Biochemist: The target is the UPF0102 protein SAMN02910418_02082 from Bowdeniella, or possibly one domain of it: MPGGLCSMSTHNQRLGTYGEDTAAAYLVSHGYQIIDRNWRCAAGEVDIVAKASGGPICLVEVKTRSTFAYGHPAESITRAKIARMRQVAGYWRREKGGPHPVRLDLICVDASGTTPQVWHLEGADR

The starting design is a 76-residue minibinder: MLTPAMLKFFKLLIRRKNKILLFFFQIFIQAVERGGLEGLSPEELDRRFKEFMEEPIREFYDEEEARELIEELRRA

Where do they meet?

Structural biologist: The binder's second helix lies against target strands bearing L106, C108 and W119. Its third helix faces the target's K63 and R65 and a loop carrying F68 and Y70. Every structure and effect here is computed by a prediction model, not measured.

Biochemist: Each round edits the parent sequence, the best design so far. What does I27A do?

Structural biologist: Computed binding goes down sharply. I27, on the second helix, rests against the target's F68, C108 and W119, and with alanine the binder has no reliable placement. A methyl group is probably too small to fill that hydrophobic space.

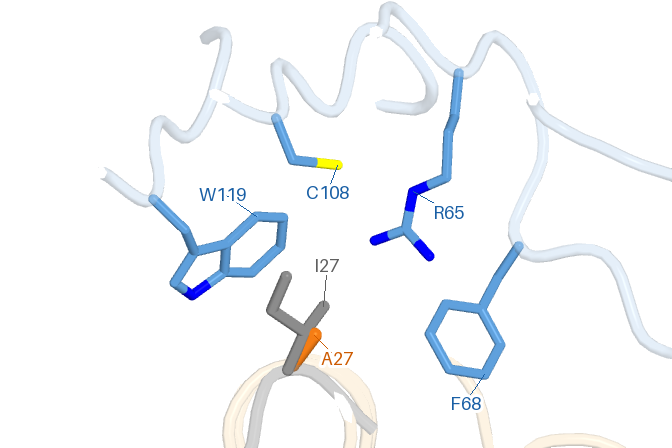
I27A near target R65, F68, C108 and W119, with the old side chain gray, the new one orange and target residues blue. These views use one predicted model apiece and draw its polar contacts as dashes; the text counts only contacts that most of the models share.

Biochemist: And E51D, on the third helix?

Structural biologist: Predicted affinity holds steady. Glutamate lies against target Y70, while the shorter aspartate only grazes target H72. The Y70 contact seems dispensable, and the parent sequence stays.

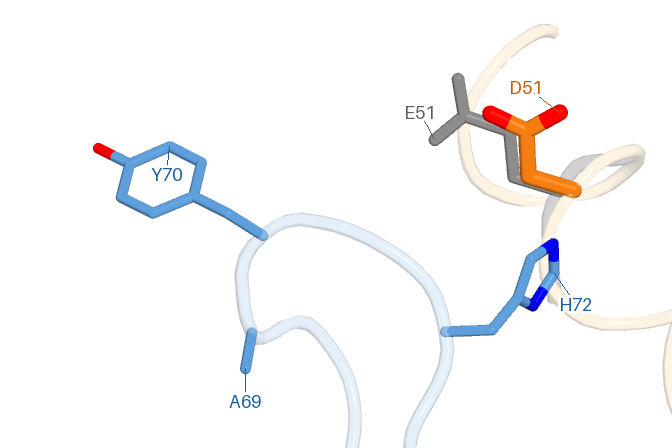
E51D beside target A69, Y70 and H72.

Biochemist: What about R48Q, a turn earlier?

Structural biologist: Computed binding is essentially unchanged. Arginine brushes the target's A69 and Y70, and glutamine brushes its F68. Such light contact may be why losing the charge matters little. We keep arginine.

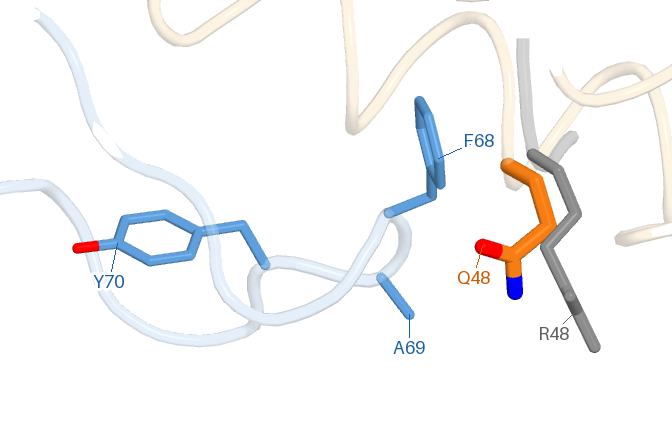
R48Q with target F68, A69 and Y70.

Biochemist: How does I27F fare?

Structural biologist: Predicted affinity decreases, so isoleucine stays. The ring keeps the target's C108 and W119 but trades F68 for V109 and D110, and binder E55 loses its salt bridge to target K63. Phenylalanine is hydrophobic too, so I suspect its shape fits less well.

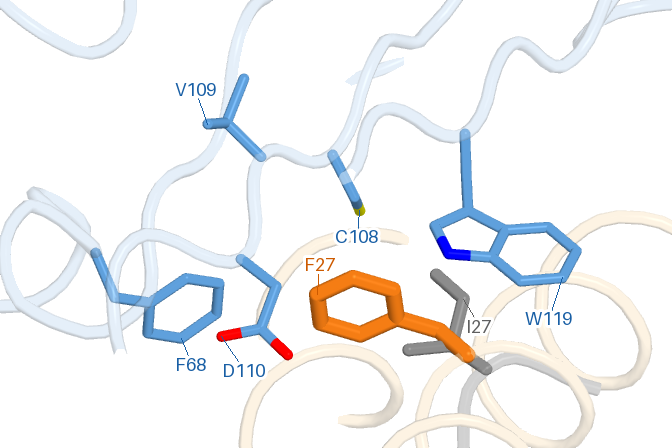
I27F among target F68, C108, V109, D110 and W119.

Biochemist: What happens with F24Y, on the second helix?

Structural biologist: There is no real change in computed binding. Phenylalanine leans on target K63, whereas tyrosine leans on target L106. Binder Q30 gains a hydrogen bond to target W119, while E55 again loses its bridge to K63. Either ring seems acceptable, and F24 remains.

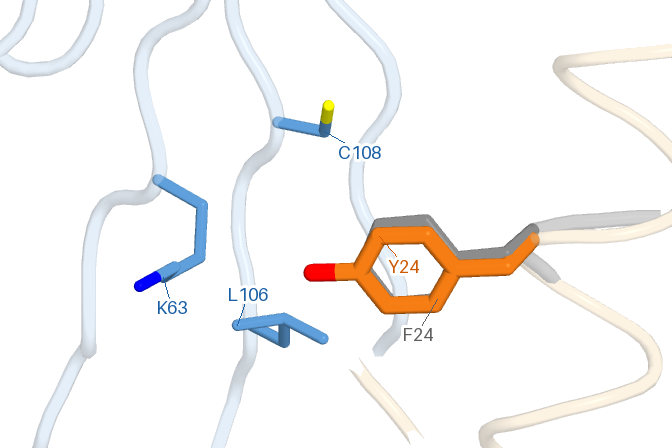
F24Y near target K63, L106 and C108.

Biochemist: And the same swap on the third helix, F60Y?

Structural biologist: Predicted affinity stays level. Both rings meet target L106, and tyrosine also touches target K81. There appears to be room for the hydroxyl but no reward, so it is not adopted.

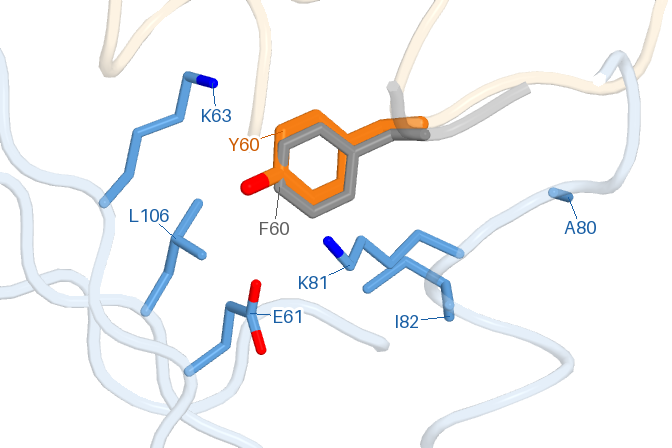
F60Y with target residues including K81, I82 and L106.

Biochemist: What does its neighbor's edit, E59D, do?

Structural biologist: Computed binding goes up. Glutamate forms a salt bridge with target K63 but sits near the target's own acidic E61. Aspartate, a carbon shorter, keeps the bridge without that close approach, which plausibly eases repulsion. Binder I27 slips off target F68, so that contact is apparently not essential. E59D enters the parent sequence.

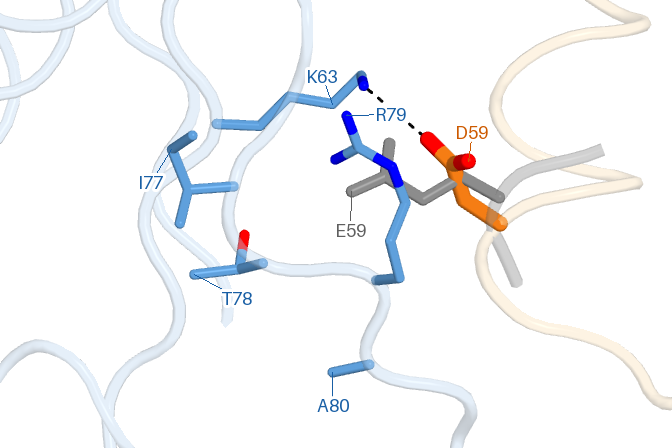
E59D near target K63 and residues I77 to A80.

Biochemist: How about F23G, on the second helix?

Structural biologist: Predicted affinity decreases steeply, and no dependable complex emerges. F23 covers the target's C108, W119, H120 and L121. Glycine removes all that side-chain packing and may also loosen the helix. F23 stays.

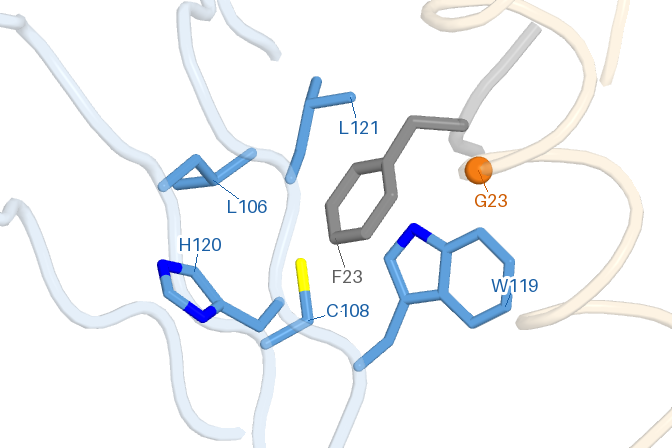
F23G facing target L106, C108, W119, H120 and L121.

Biochemist: What comes of I27K?

Structural biologist: Computed binding goes down a long way, leaving the binder's position uncertain. Isoleucine now contacts the target's C108 and W119. Lysine would put a charge against that nonpolar surface, probably at a high cost in shed water, and we discard it.

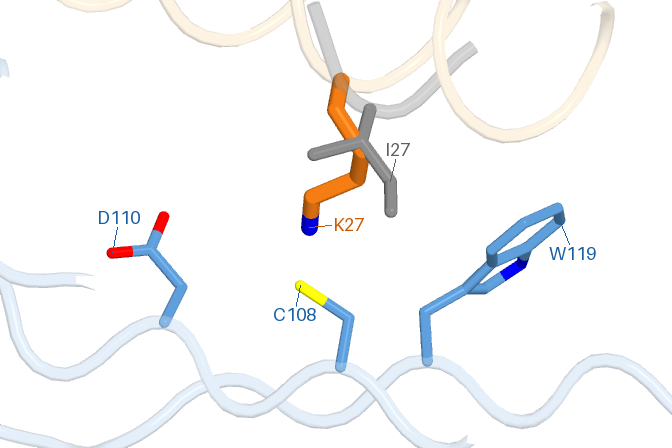
I27K near target C108, D110 and W119.

Biochemist: And I27Y?

Structural biologist: Predicted affinity decreases heavily, again without a trustworthy arrangement. Replacing isoleucine against the target's C108 and W119 likely combines phenylalanine's awkward shape with a hydroxyl that is hard to bury. Smaller, charged and aromatic replacements all fall short, so I27 remains.

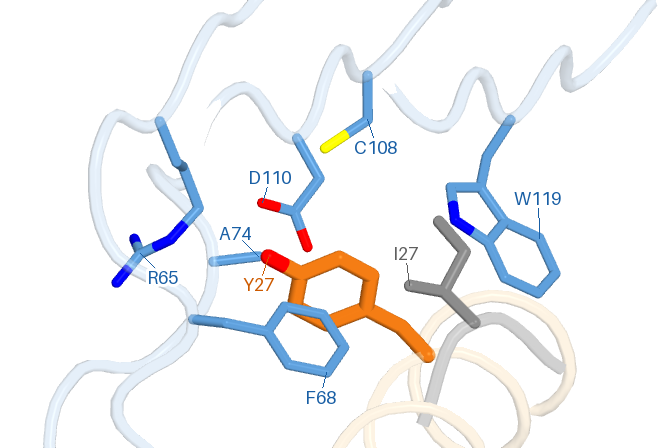
I27Y with target residues including F68, C108, D110 and W119.

Biochemist: What is the effect of I20E, further back on that helix?

Structural biologist: Computed binding goes down drastically, and the binder finds no settled position. I20 nestles among the target's I82, L106 and A124. These nonpolar side chains offer a carboxylate nothing to replace its water, which probably explains the loss. The edit is dropped.

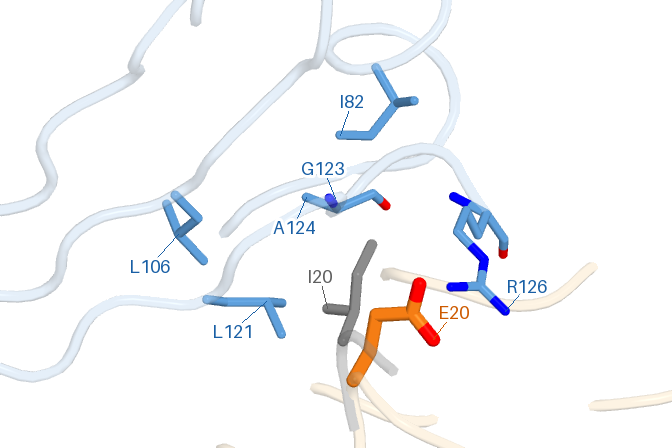
I20E near target residues including I82, L106 and A124.

Biochemist: What about Q30H, toward the helix's other end?

Structural biologist: Predicted affinity increases. In the current parent sequence, glutamine both touches and hydrogen-bonds to target W119. Histidine keeps only the packing, and its flat ring may suit the tryptophan better. Binder R58 and Y61 also gain backbone hydrogen bonds to target K81, so the benefit need not be local. Q30H is carried forward.

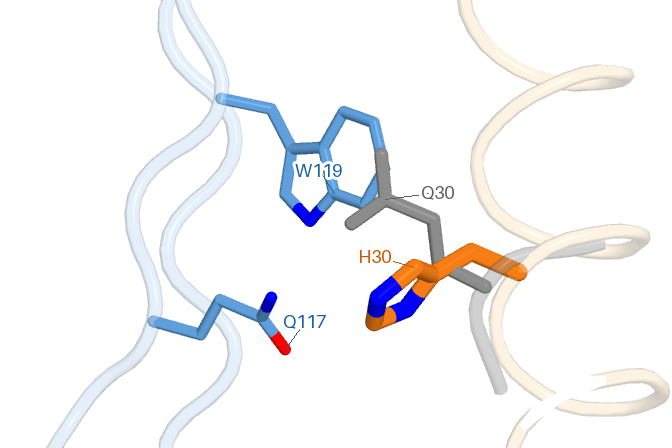
Q30H beside target Q117 and W119.

Biochemist: How does F23L turn out?

Structural biologist: Computed binding goes down. Of phenylalanine's target partners, leucine retains W119 but loses C108, H120 and L121, although binder K19 now reaches L121. Taken with the glycine result, this suggests the position needs a broad hydrophobic face. We keep F23.

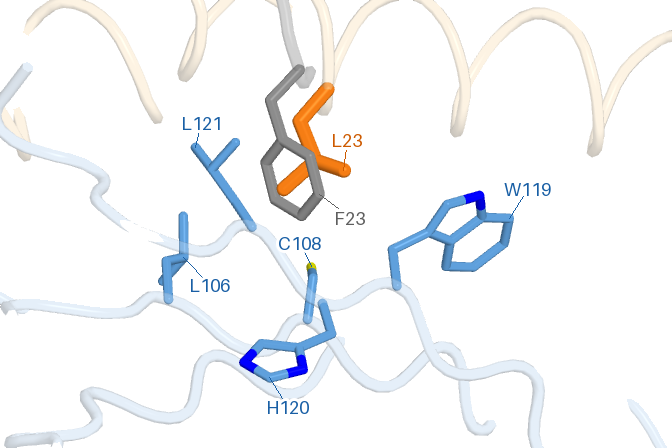
F23L facing target L106, C108, W119, H120 and L121.

Biochemist: And P56E, on the third helix?

Structural biologist: Predicted affinity increases greatly. Proline has no persistent target contact, while glutamate lies against target K63 and forms salt bridges with both K63 and R65. The acid complements that basic patch, and removing proline may also steady the helix.

Elsewhere, binder K19 packs against target L121, H30 hydrogen-bonds to target Q117, and R34 pairs with target D110, while the backbone bonds from R58 and Y61 to target K81 disappear. The gain may therefore have several sources. P56E joins the parent sequence.

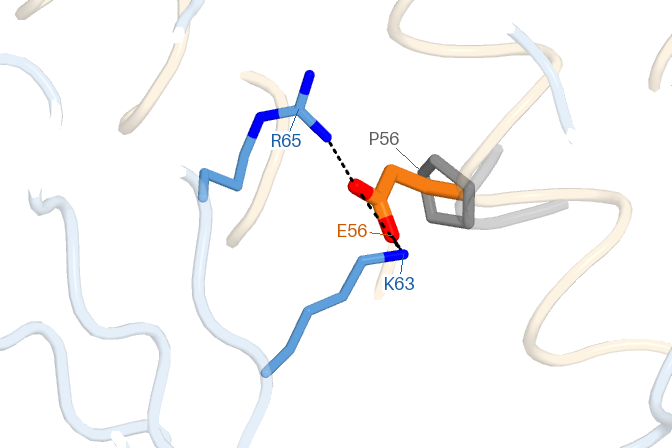
P56E with target K63 and R65.

Biochemist: What does R34N do, on the second helix?

Structural biologist: Computed binding hardly moves. Arginine has a salt bridge to target D110 and a hydrogen bond to target S112, whereas asparagine makes no lasting contact. The contacts alone don't explain this, though polar bonds at an interface's edge often compete with water. R34 stays.

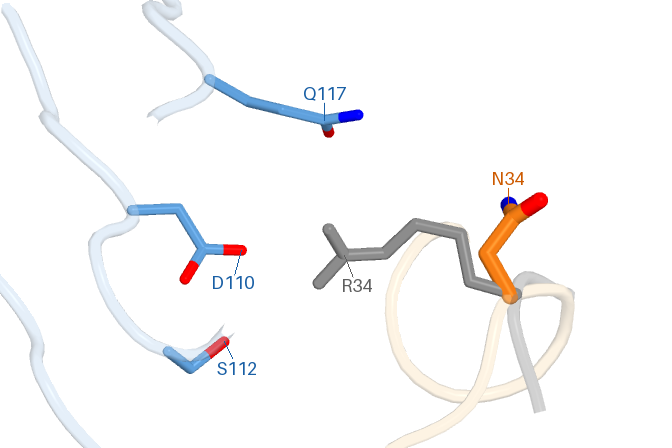
R34N near target D110, S112 and Q117.

Biochemist: What about E51A?

Structural biologist: Predicted affinity is about the same. Glutamate now only skims target G71, and alanine has no regular partner. As with aspartate, the position seems to contribute little, and the parent sequence is unchanged.

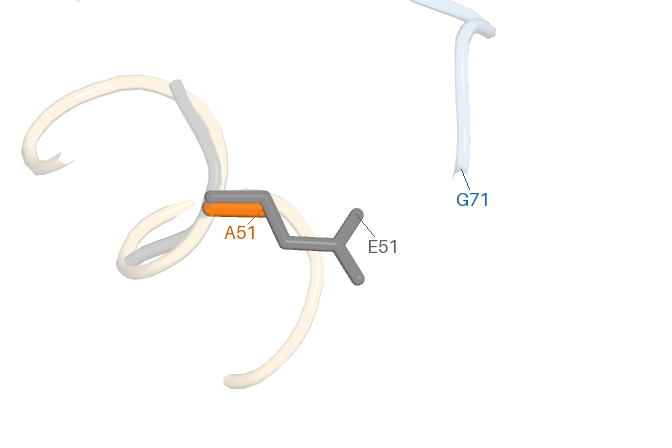
E51A beside target G71.

Biochemist: And R58N, on the third helix?

Structural biologist: Computed binding stays much as it was. Arginine rests on target T78, and its backbone hydrogen-bonds to that of target R79. Asparagine merely grazes the target's I77, R79 and A80, but binder D59 picks up hydrogen bonds to the backbone of T78 and R79, perhaps compensating. We retain R58.

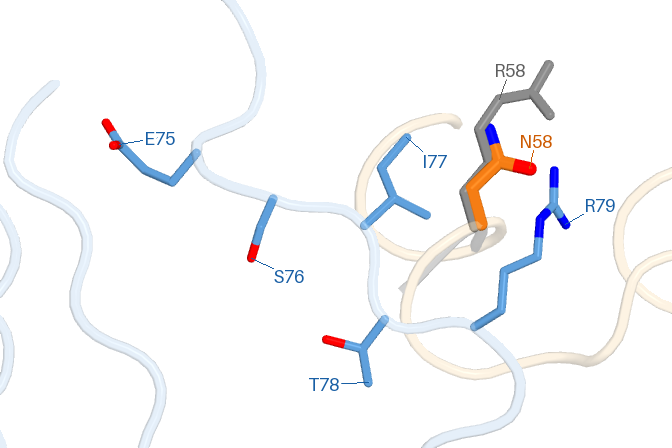
R58N along target residues E75 to R79.

Biochemist: Which design comes out best overall?

Structural biologist: The one carrying E59D, Q30H and P56E, with a confidently modelled interface and predicted affinity far above the start: MLTPAMLKFFKLLIRRKNKILLFFFQIFIHAVERGGLEGLSPEELDRRFKEFMEEEIRDFYDEEEARELIEELRRA

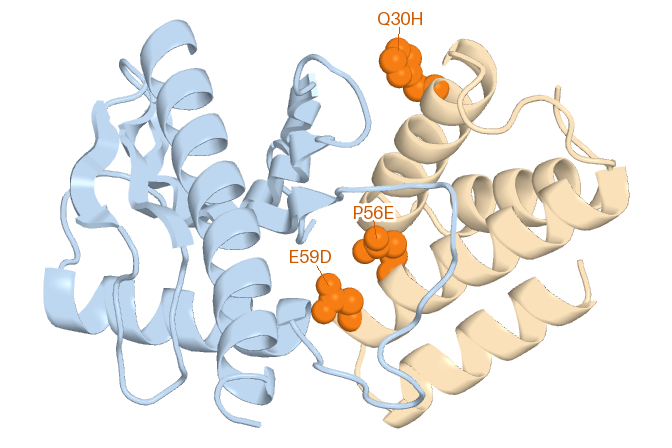
The final complex, with the target pale blue, the binder pale orange and side chains that differ from the start as orange spheres.

Biochemist: So what does this target want from a binder?

Structural biologist: The predictions favor a closely fitted hydrophobic stripe on the binder's second helix: isoleucine at 20 against target I82, L106 and A124, a broad phenylalanine at 23 across target C108 and W119 to L121, and branched isoleucine at 27 against target C108 and W119. Beside it, histidine at 30 is preferred to glutamine.

On the third helix they favor acids facing the target's basic residues: glutamate at 56 for K63 and R65, and the shorter aspartate at 59 for K63 and K81. Binder positions 24 and 60 accept phenylalanine or tyrosine, while 34, 48, 51 and 58 tolerate the replacements tried.

What to avoid, on these predictions, is charge at 20 or 27, a smaller side chain at 23 or 27, an aromatic ring at 27, proline at 56, and an acid that reaches too close to the target's E61.